# Antibody variants against an ArsR family transcriptional regulator

Our target is an ArsR family transcriptional regulator: MAANPETEHRRLSILRHLERSSDYTSNASILIDVVNGVGVSTTEDQMRAALAWLADAELIEMTDHGHVVIATATVRGAEVALGRSVYPGVKRPTARR

Our starting antibody Fv, numbered sequentially along each chain, is: VH: QVQLVQSGAEVKKPGASVKVSCKASGYDVTLSHIHWVRQAPGQGLEWMGYIFMGIGDTKYNEKFKGKATMTSDTSASTAYMELSSLRSDDTAVYYCARFEKKSSFALAYWGQGTTVTVSS VL: DIVMTQSPSTLSASVGDRVTITCKASQSISYALAWYQQKPGKAPKLLISDATRLESGVPSRFSGSGSGTEFTLTISSLQPDDFATYFCQQYYNRRLTFGQGTKLEIK

A model of the two together, with the target as the first chain:
Amino acid sequence: MAANPETEHRRLSILRHLERSSDYTSNASILIDVVNGVGVSTTEDQMRAALAWLADAELIEMTDHGHVVIATATVRGAEVALGRSVYPGVKRPTARR
Amino acid sequence: QVQLVQSGAEVKKPGASVKVSCKASGYDVTLSHIHWVRQAPGQGLEWMGYIFMGIGDTKYNEKFKGKATMTSDTSASTAYMELSSLRSDDTAVYYCARFEKKSSFALAYWGQGTTVTVSS
Amino acid sequence: DIVMTQSPSTLSASVGDRVTITCKASQSISYALAWYQQKPGKAPKLLISDATRLESGVPSRFSGSGSGTEFTLTISSLQPDDFATYFCQQYYNRRLTFGQGTKLEIK
Repeated sequence: MAANPETEHRRLSILRHLERSSDYTSNASILIDVVNGVGVSTTEDQMRAALAWLADAELIEMTDHGHVVIATATVRGAEVALGRSVYPGVKRPTARR
Repeated sequence: QVQLVQSGAEVKKPGASVKVSCKASGYDVTLSHIHWVRQAPGQGLEWMGYIFMGIGDTKYNEKFKGKATMTSDTSASTAYMELSSLRSDDTAVYYCARFEKKSSFALAYWGQGTTVTVSS
Repeated sequence: DIVMTQSPSTLSASVGDRVTITCKASQSISYALAWYQQKPGKAPKLLISDATRLESGVPSRFSGSGSGTEFTLTISSLQPDDFATYFCQQYYNRRLTFGQGTKLEIK
């Protein structure tokens, strides 16, 4: 099933924040605040689903410690965040013709 | 200036344990990973795992799961790696190392190494 | 695990020679490869990140190339200071692996 634009935007916003973060790493609590802060409404369940999708795509690695979820971008995830690679299901940050 | 300074050499008997320290300075340790790498005498480099210092999140190379335990003390800016049930083939130099984003995910900073010798 | 295989295991060369060390990955790792130099009794030193990016303070005679599964480290004009062991290492995923090393001996 193709993701809707908001879901694809959420995924991009996560990757962009991880790319900007120290050691490419953040936690789900911070990520929820950041993604909501840029205008992409995100619940805890939506964040967990987005992180799981990104991990399955190998764009991040995540570890779920119950009350703490840690995500770290991979090299591929950082490339997608910067617009150096396109991955279906993630919004493209820059379009070139 | 980023520095990683490790604890001194250790000589242990089989069955003992050892705890190696890695003190970080020159940056905010709570937002960084410390990787541990071992090098047996005359051998190559082998990744053991990492710890994310701020909350102690760890990932282990499966080979060392149960052998190595990584912890952190952010108030002391120090990572620890404990090896249990030492055997002679645990004799190696153990390094801590860190990547910094300007060098991608490559290990740009290394401690000086801690030699652990296990002999009967 | 992503297996990194270096060749040759030992390389003898003279000052001024052009030398090449090869690293092969068991699967594509894109450009996610580093090269390290290690001298006896010292920690490894990062030379190259992302397959081709020369690290600050590393002499320009060092260069890296390749992507995907095959990578090379080249020293364009070997100097006495380059006597060392060289390792490649992948970081395509968070489970890092190193090549077995190449010992460069200067004759």

The structures and binding effects that follow are model predictions, so experiments might tell a different story.

## The VH loops and VL CDR3

We begin with VH L31Y+K101D, and the result is a predicted loss. In the starting design, our first baseline, the backbone of VH L31 hydrogen-bonds to target S22, while VH K101 bonds to the backbone of target E19 and R20 and rests against Y24. The variant cannot be placed reliably on the target, and we cannot divide the blame between its mutations.

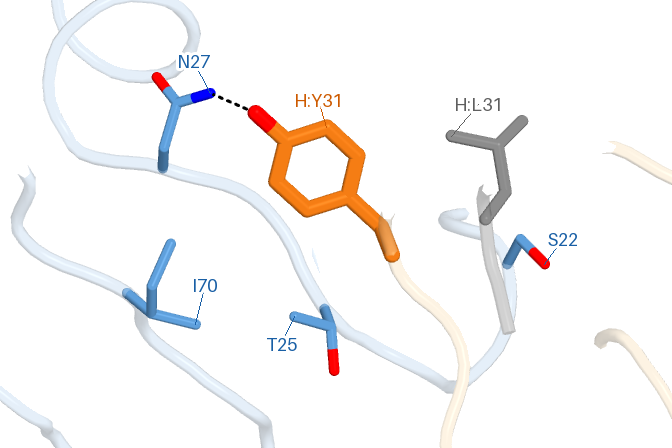
VH L31Y is shown with the old side chain in gray, the new one in orange, and target S22, T25, N27 and I70 in blue. Only one of the repeated predictions is pictured each time, with dashes for its possible hydrogen bonds; only those that persist from model to model count as bonds in the text.

In round two, VH H33L is predicted to bind far more weakly. The histidine lies against target D23 and T25, hydrogen-bonding to D23 through both backbone and side chain. With leucine, no dependable complex emerges. Its side chain is neither aromatic nor able to form hydrogen bonds, and either lack could matter here.

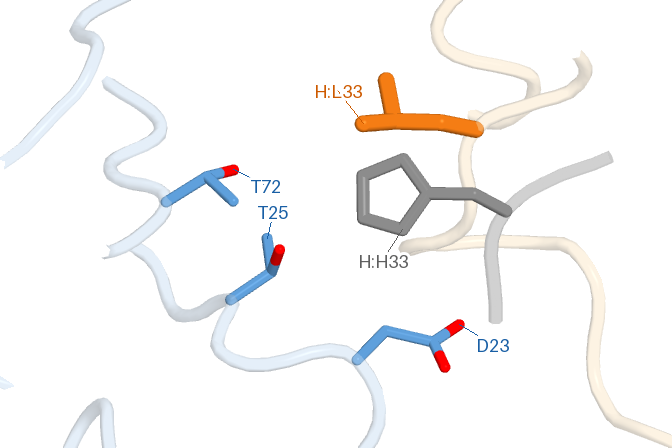
VH H33L appears with target D23, T25 and T72.

Next comes VL Y91I, whose predicted effect is negative. This CDR3 tyrosine leans on target V75, and the variant's position is uncertain. Perhaps a broad ring covers the valine better than a branched side chain can.

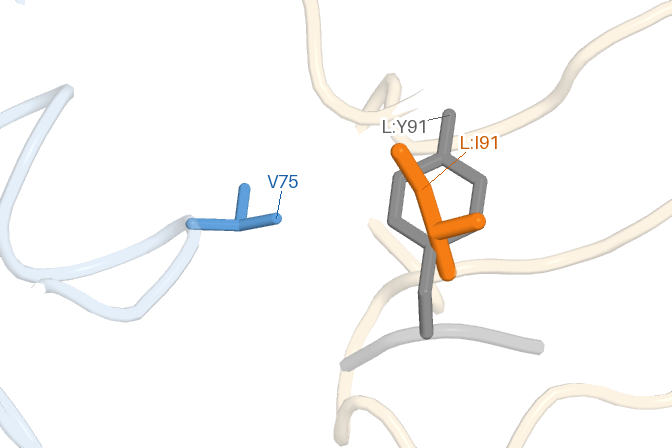
VL Y91I is drawn beside target V75.

Round four, VH K101M, brings a large predicted loss. Methionine keeps much of lysine's length but lacks the charged amine that bonds to the backbone of target E19 and R20. That difference may matter in this baseline, but with no trustworthy structure for the variant, the cause stays open.

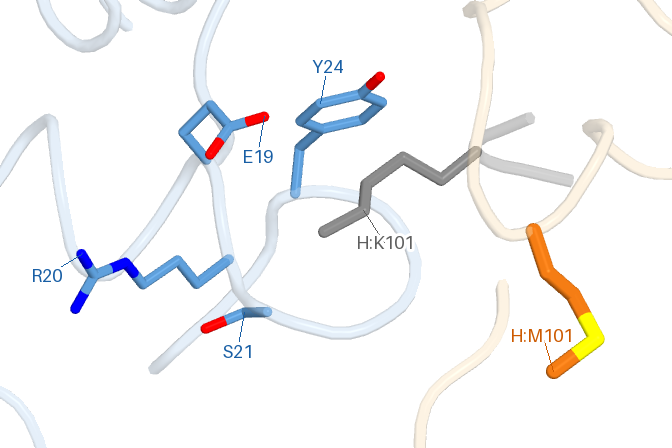
VH K101M is laid onto the earlier design's pose, with target E19, R20, S21 and Y24.

Round five, VH F99I, is predicted to boost binding and becomes our baseline. Isoleucine sits against target D23 and Y24, just as phenylalanine does. The differences lie elsewhere in CDR3: VH K101 trades its bond to the target R20 backbone for a salt bridge with E19, and VH F105 reaches target A78. The smaller side chain may let the whole loop settle differently.

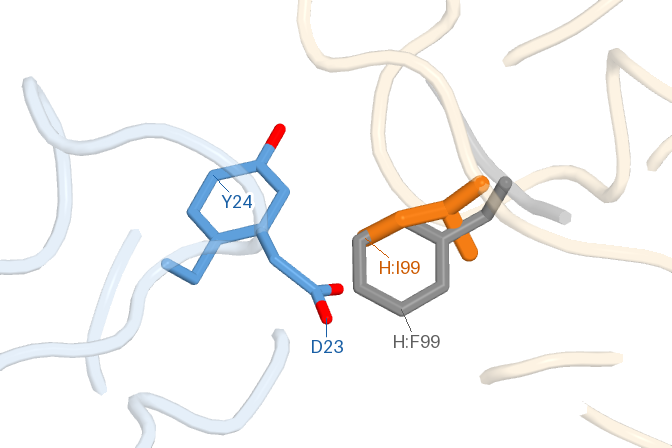
VH F99I is shown with target D23 and Y24.

## The VL loops and VH CDR2

With VL Y31T, in round six, predicted binding is about the same, so we keep the baseline. This CDR1 tyrosine touches and hydrogen-bonds to target E79, whereas the shorter threonine makes no lasting contact. A hydrogen bond can apparently add little, perhaps because water serves the glutamate just as well.

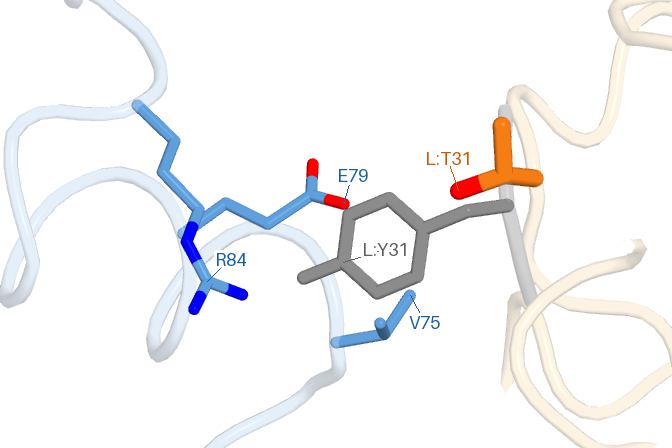
VL Y31T appears with target V75, E79 and R84.

Round seven tries VL R94G, which is predicted to diminish binding sharply. The arginine, in CDR3, lies along target E61 and T72 and forms a salt bridge with E61. The variant finds no convincing placement. Glycine removes the charge and bulk while loosening the backbone, and all of these could contribute.

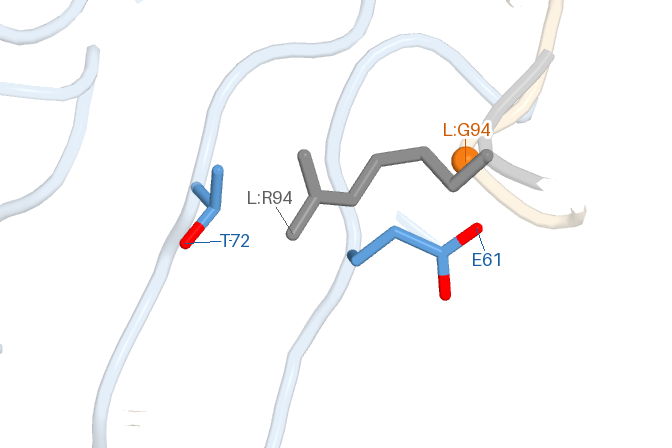
VL R94G is drawn with target E61 and T72.

For VH I55L, in round eight, the predicted effect is neutral. Isoleucine in this CDR2 position touches target H65, and leucine touches both H65 and I70. The two similar hydrophobic side chains seem interchangeable despite the added contact, and the baseline keeps isoleucine.

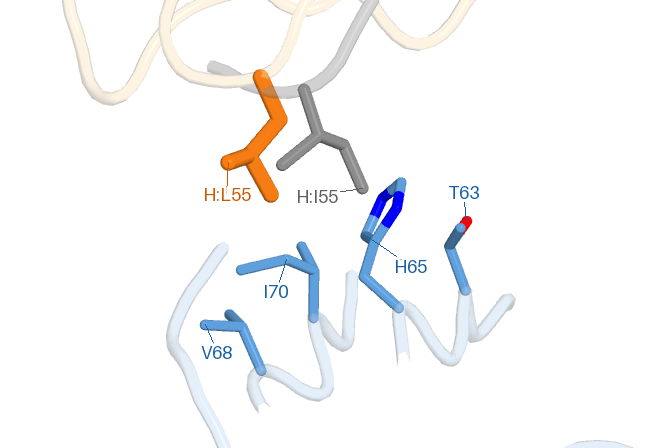
VH I55L is shown among target T63, H65, V68 and I70.

## CDR1 and CDR3 of both chains

Round nine combines VH S32L + VL Y92L, and the predicted loss is large. In the baseline, VH S32 sits against target D23 and VL Y92 against target R76. Leucine might crowd the aspartate, or be a poor substitute for a ring beside the arginine. The modelled complex is too uncertain to tell us which.

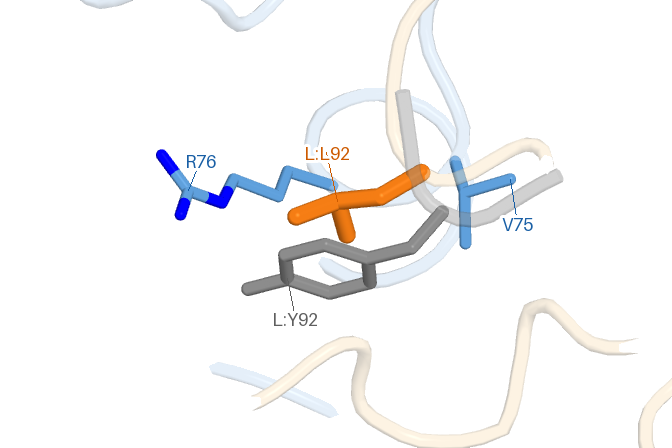
VL Y92L appears with target V75 and R76.

In round ten, VH H33Y+E100D gives a predicted gain, and both mutations join the baseline. Tyrosine keeps the backbone hydrogen bond to target D23 and gives up histidine's side-chain bond there. It instead lies against target T25 and T72 and hydrogen-bonds to T72. Neither acid at VH 100 holds a contact with the target.

Elsewhere, VH R98 gains a salt bridge with target D23, while VH D57 lets go of target T63 and VH K59 loses its salt bridge with target E61. Tyrosine's longer reach is a tempting explanation, but neither mutation is tested alone.

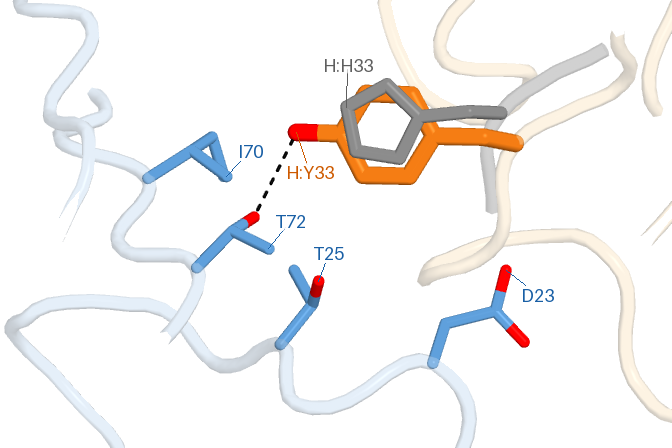
VH H33Y is drawn with target D23, T25, I70 and T72.

Round eleven, VH Y33N + VL A32M, is predicted to bind much more weakly. Asparagine is probably too short to replace the tyrosine's contacts with target T25 and T72. Methionine, meanwhile, may not fit where the small VL A32 meets target V75. Both ideas are inferences, since the variant has no reliable bound structure.

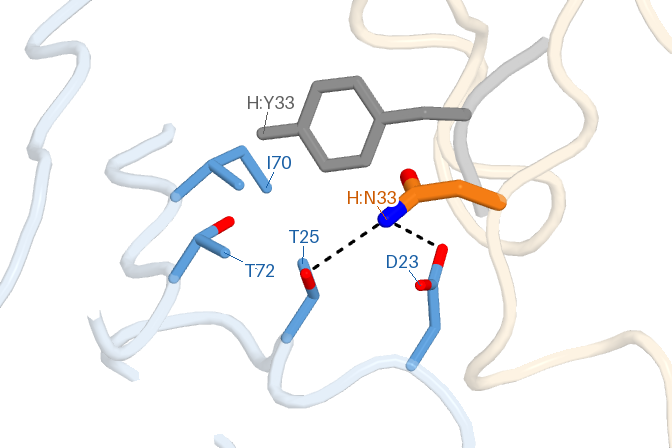
VH Y33N is shown with target D23, T25, I70 and T72.

The predicted effect of round twelve, VH F105S + VL S30R, is strongly negative. VH F105 nestles among target Y24, A73, T74, V75 and A78, whereas VL S30 only grazes target E79. Serine would plausibly leave that largely nonpolar patch uncovered, though the variant's placement is unresolved and the arginine may share the blame.

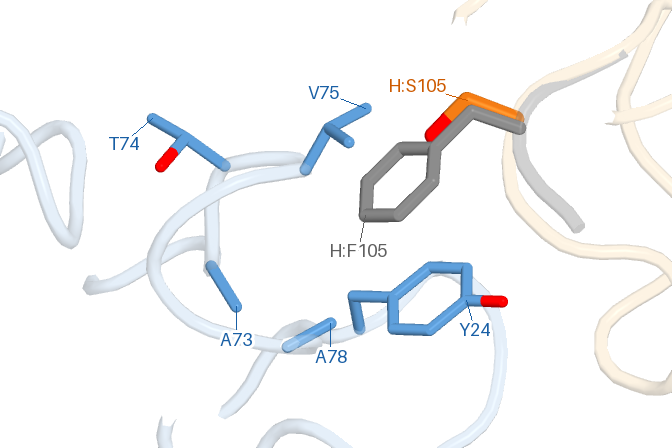
VH F105S is laid onto the earlier design's pose, with target Y24, A73, T74, V75 and A78.

Round thirteen pairs VH I99L + VL R94E, for a steep predicted loss. In the baseline, VH I99 touches target D23 and Y24, and VL R94 forms its salt bridge with target E61. We have no credible view of the new contacts. Glutamate facing glutamate should repel, and the loss with glycine also points to VL R94, but the leucine could contribute too.

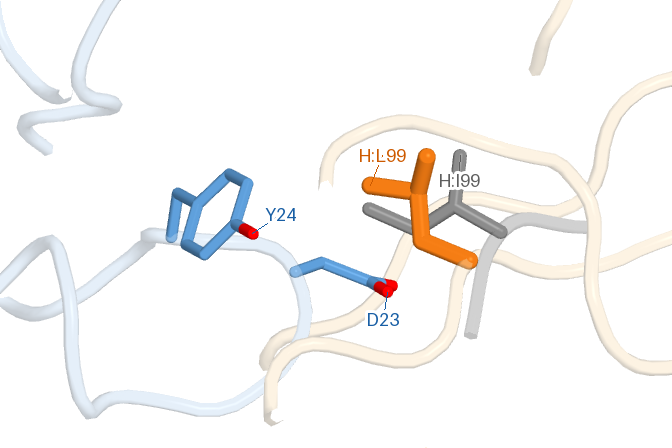
VH I99L appears with target D23 and Y24.

In round fourteen, VH K101L leaves predicted binding essentially unchanged, and the baseline stands. Lysine lies against target E19, R20 and Y24, with a salt bridge to E19 and a hydrogen bond to its backbone. Leucine merely brushes target S21, S22 and D23, and VH R98 loses a hydrogen bond to target S22. The contacts do not explain why leucine is tolerated when methionine is so costly, although the two are tested on different baselines.

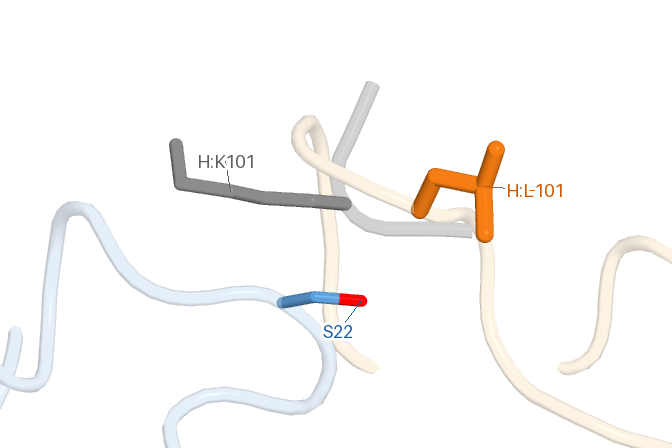
VH K101L is shown near target S22, with the old binder laid onto the new pose.

## Where VH meets the target's strands

Round fifteen, VH F52Y, makes little predicted difference and is not kept. Either ring in this CDR2 position rests on target T25 and I70, and the added hydroxyl finds no hydrogen-bond partner on the target. Target T72 now nestles against VL R94 instead of VH Y33, and the bond from VH R98 to target S22 drops out.

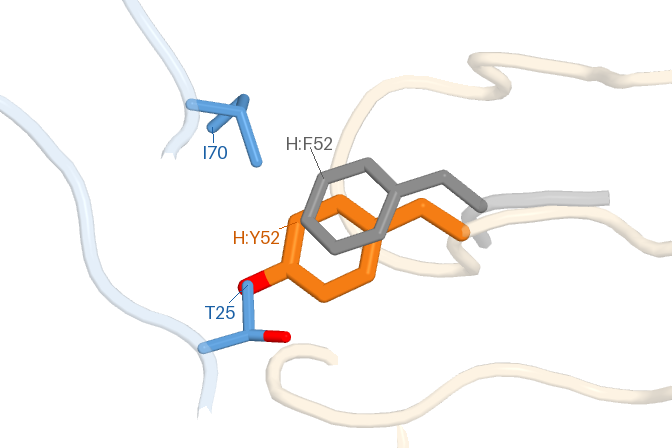
VH F52Y is drawn with target T25 and I70.

In round sixteen, VH F52L + VL N93D is predicted to bind more tightly, and we carry both mutations forward. Where phenylalanine rests on target T25 and I70, leucine only skims I70. VL 93 has no stable target contact before or after. VH L31 picks up target S26, while VH R98 loses its bond to target S22. A smaller residue might let the neighbouring loop shift, but the contacts do not clearly explain the gain, and neither mutation can claim it alone.

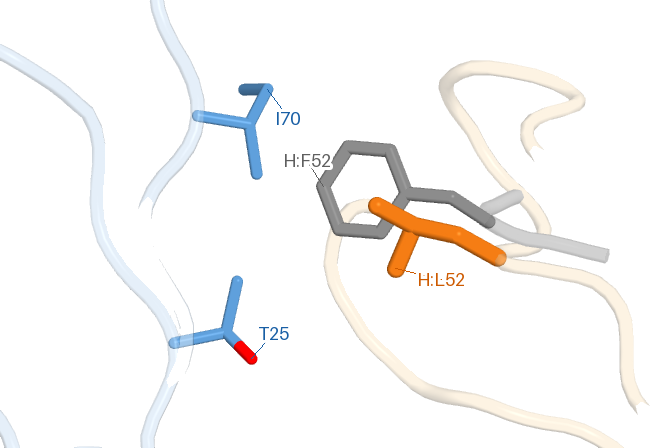
VH F52L appears with target T25 and I70.

Round seventeen, VH Y33W+F105H, is predicted to diminish binding, so the baseline holds. Tryptophan keeps the hydrogen bonds to target D23 and T72 and adds one to T25, but no longer fits snugly against T72. Histidine still touches target Y24 and V75 and bonds to the A73 backbone, while losing T74 and A78. New contacts also join VH L52, VL Y91 and VL R94 to target I70, V75 and T72, respectively. The added hydrogen bonds may not repay the lost nonpolar contact, though we cannot separate the two mutations.

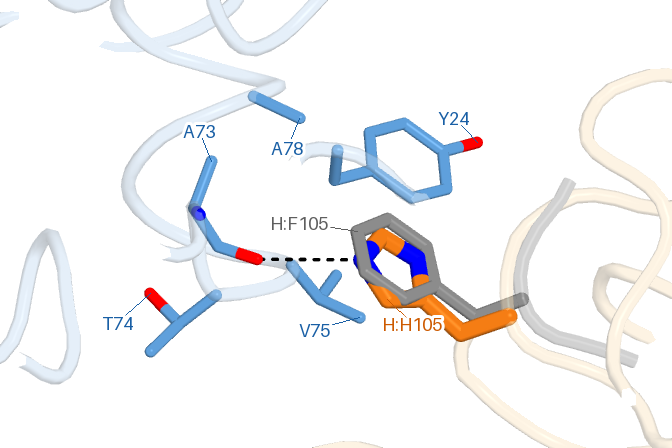
VH F105H is shown with target Y24, A73, T74, V75 and A78.

## The interface as a whole

The best design comes from round sixteen. It carries VH H33Y+F52L+F99I+E100D and VL N93D, and is predicted to bind far more tightly than the start, with a confidently modelled interface.

Its sequence is: VH: QVQLVQSGAEVKKPGASVKVSCKASGYDVTLSYIHWVRQAPGQGLEWMGYILMGIGDTKYNEKFKGKATMTSDTSASTAYMELSSLRSDDTAVYYCARIDKKSSFALAYWGQGTTVTVSS VL: DIVMTQSPSTLSASVGDRVTITCKASQSISYALAWYQQKPGKAPKLLISDATRLESGVPSRFSGSGSGTEFTLTISSLQPDDFATYFCQQYYDRRLTFGQGTKLEIK

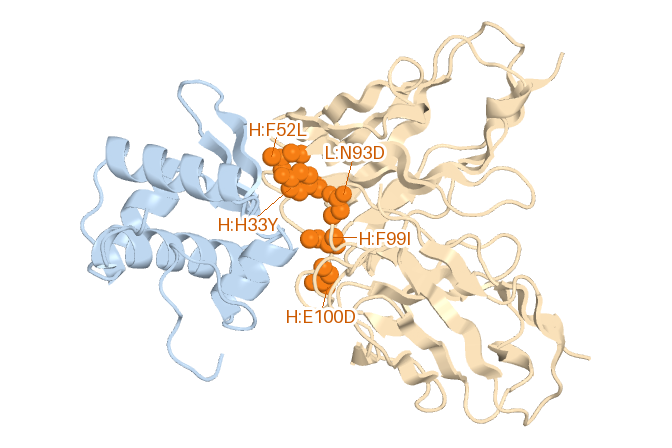
The final complex shows the target in pale blue, the binder in pale orange, and side chains that differ from the start as orange spheres.

So what does this target want? The predictions favor hydrophobic side chains in VH CDR3: isoleucine at VH 99 against target D23 and Y24, and phenylalanine at VH 105 across target Y24, T74, V75 and A78. At VH 33 they favor tyrosine, which both touches and hydrogen-bonds to target T72. The target's acids meet positive partners, with VL R94 at E61, VH R98 at D23 and VH K101 at E19. Of these, VL R94 has the clearest support, as VH R98 is never varied and the lysine's value seems to depend on context.

There is latitude at VL 31 and VH 55, and VH 52 need not be aromatic. The predictions argue against leucine at VH 33, isoleucine at VL 91 and removing the arginine at VL 94. More tentatively, because the evidence comes from paired mutations, they favor keeping VH 32 and VL 32 small, keeping the ring at VL 92, and avoiding polar replacements for VH F105.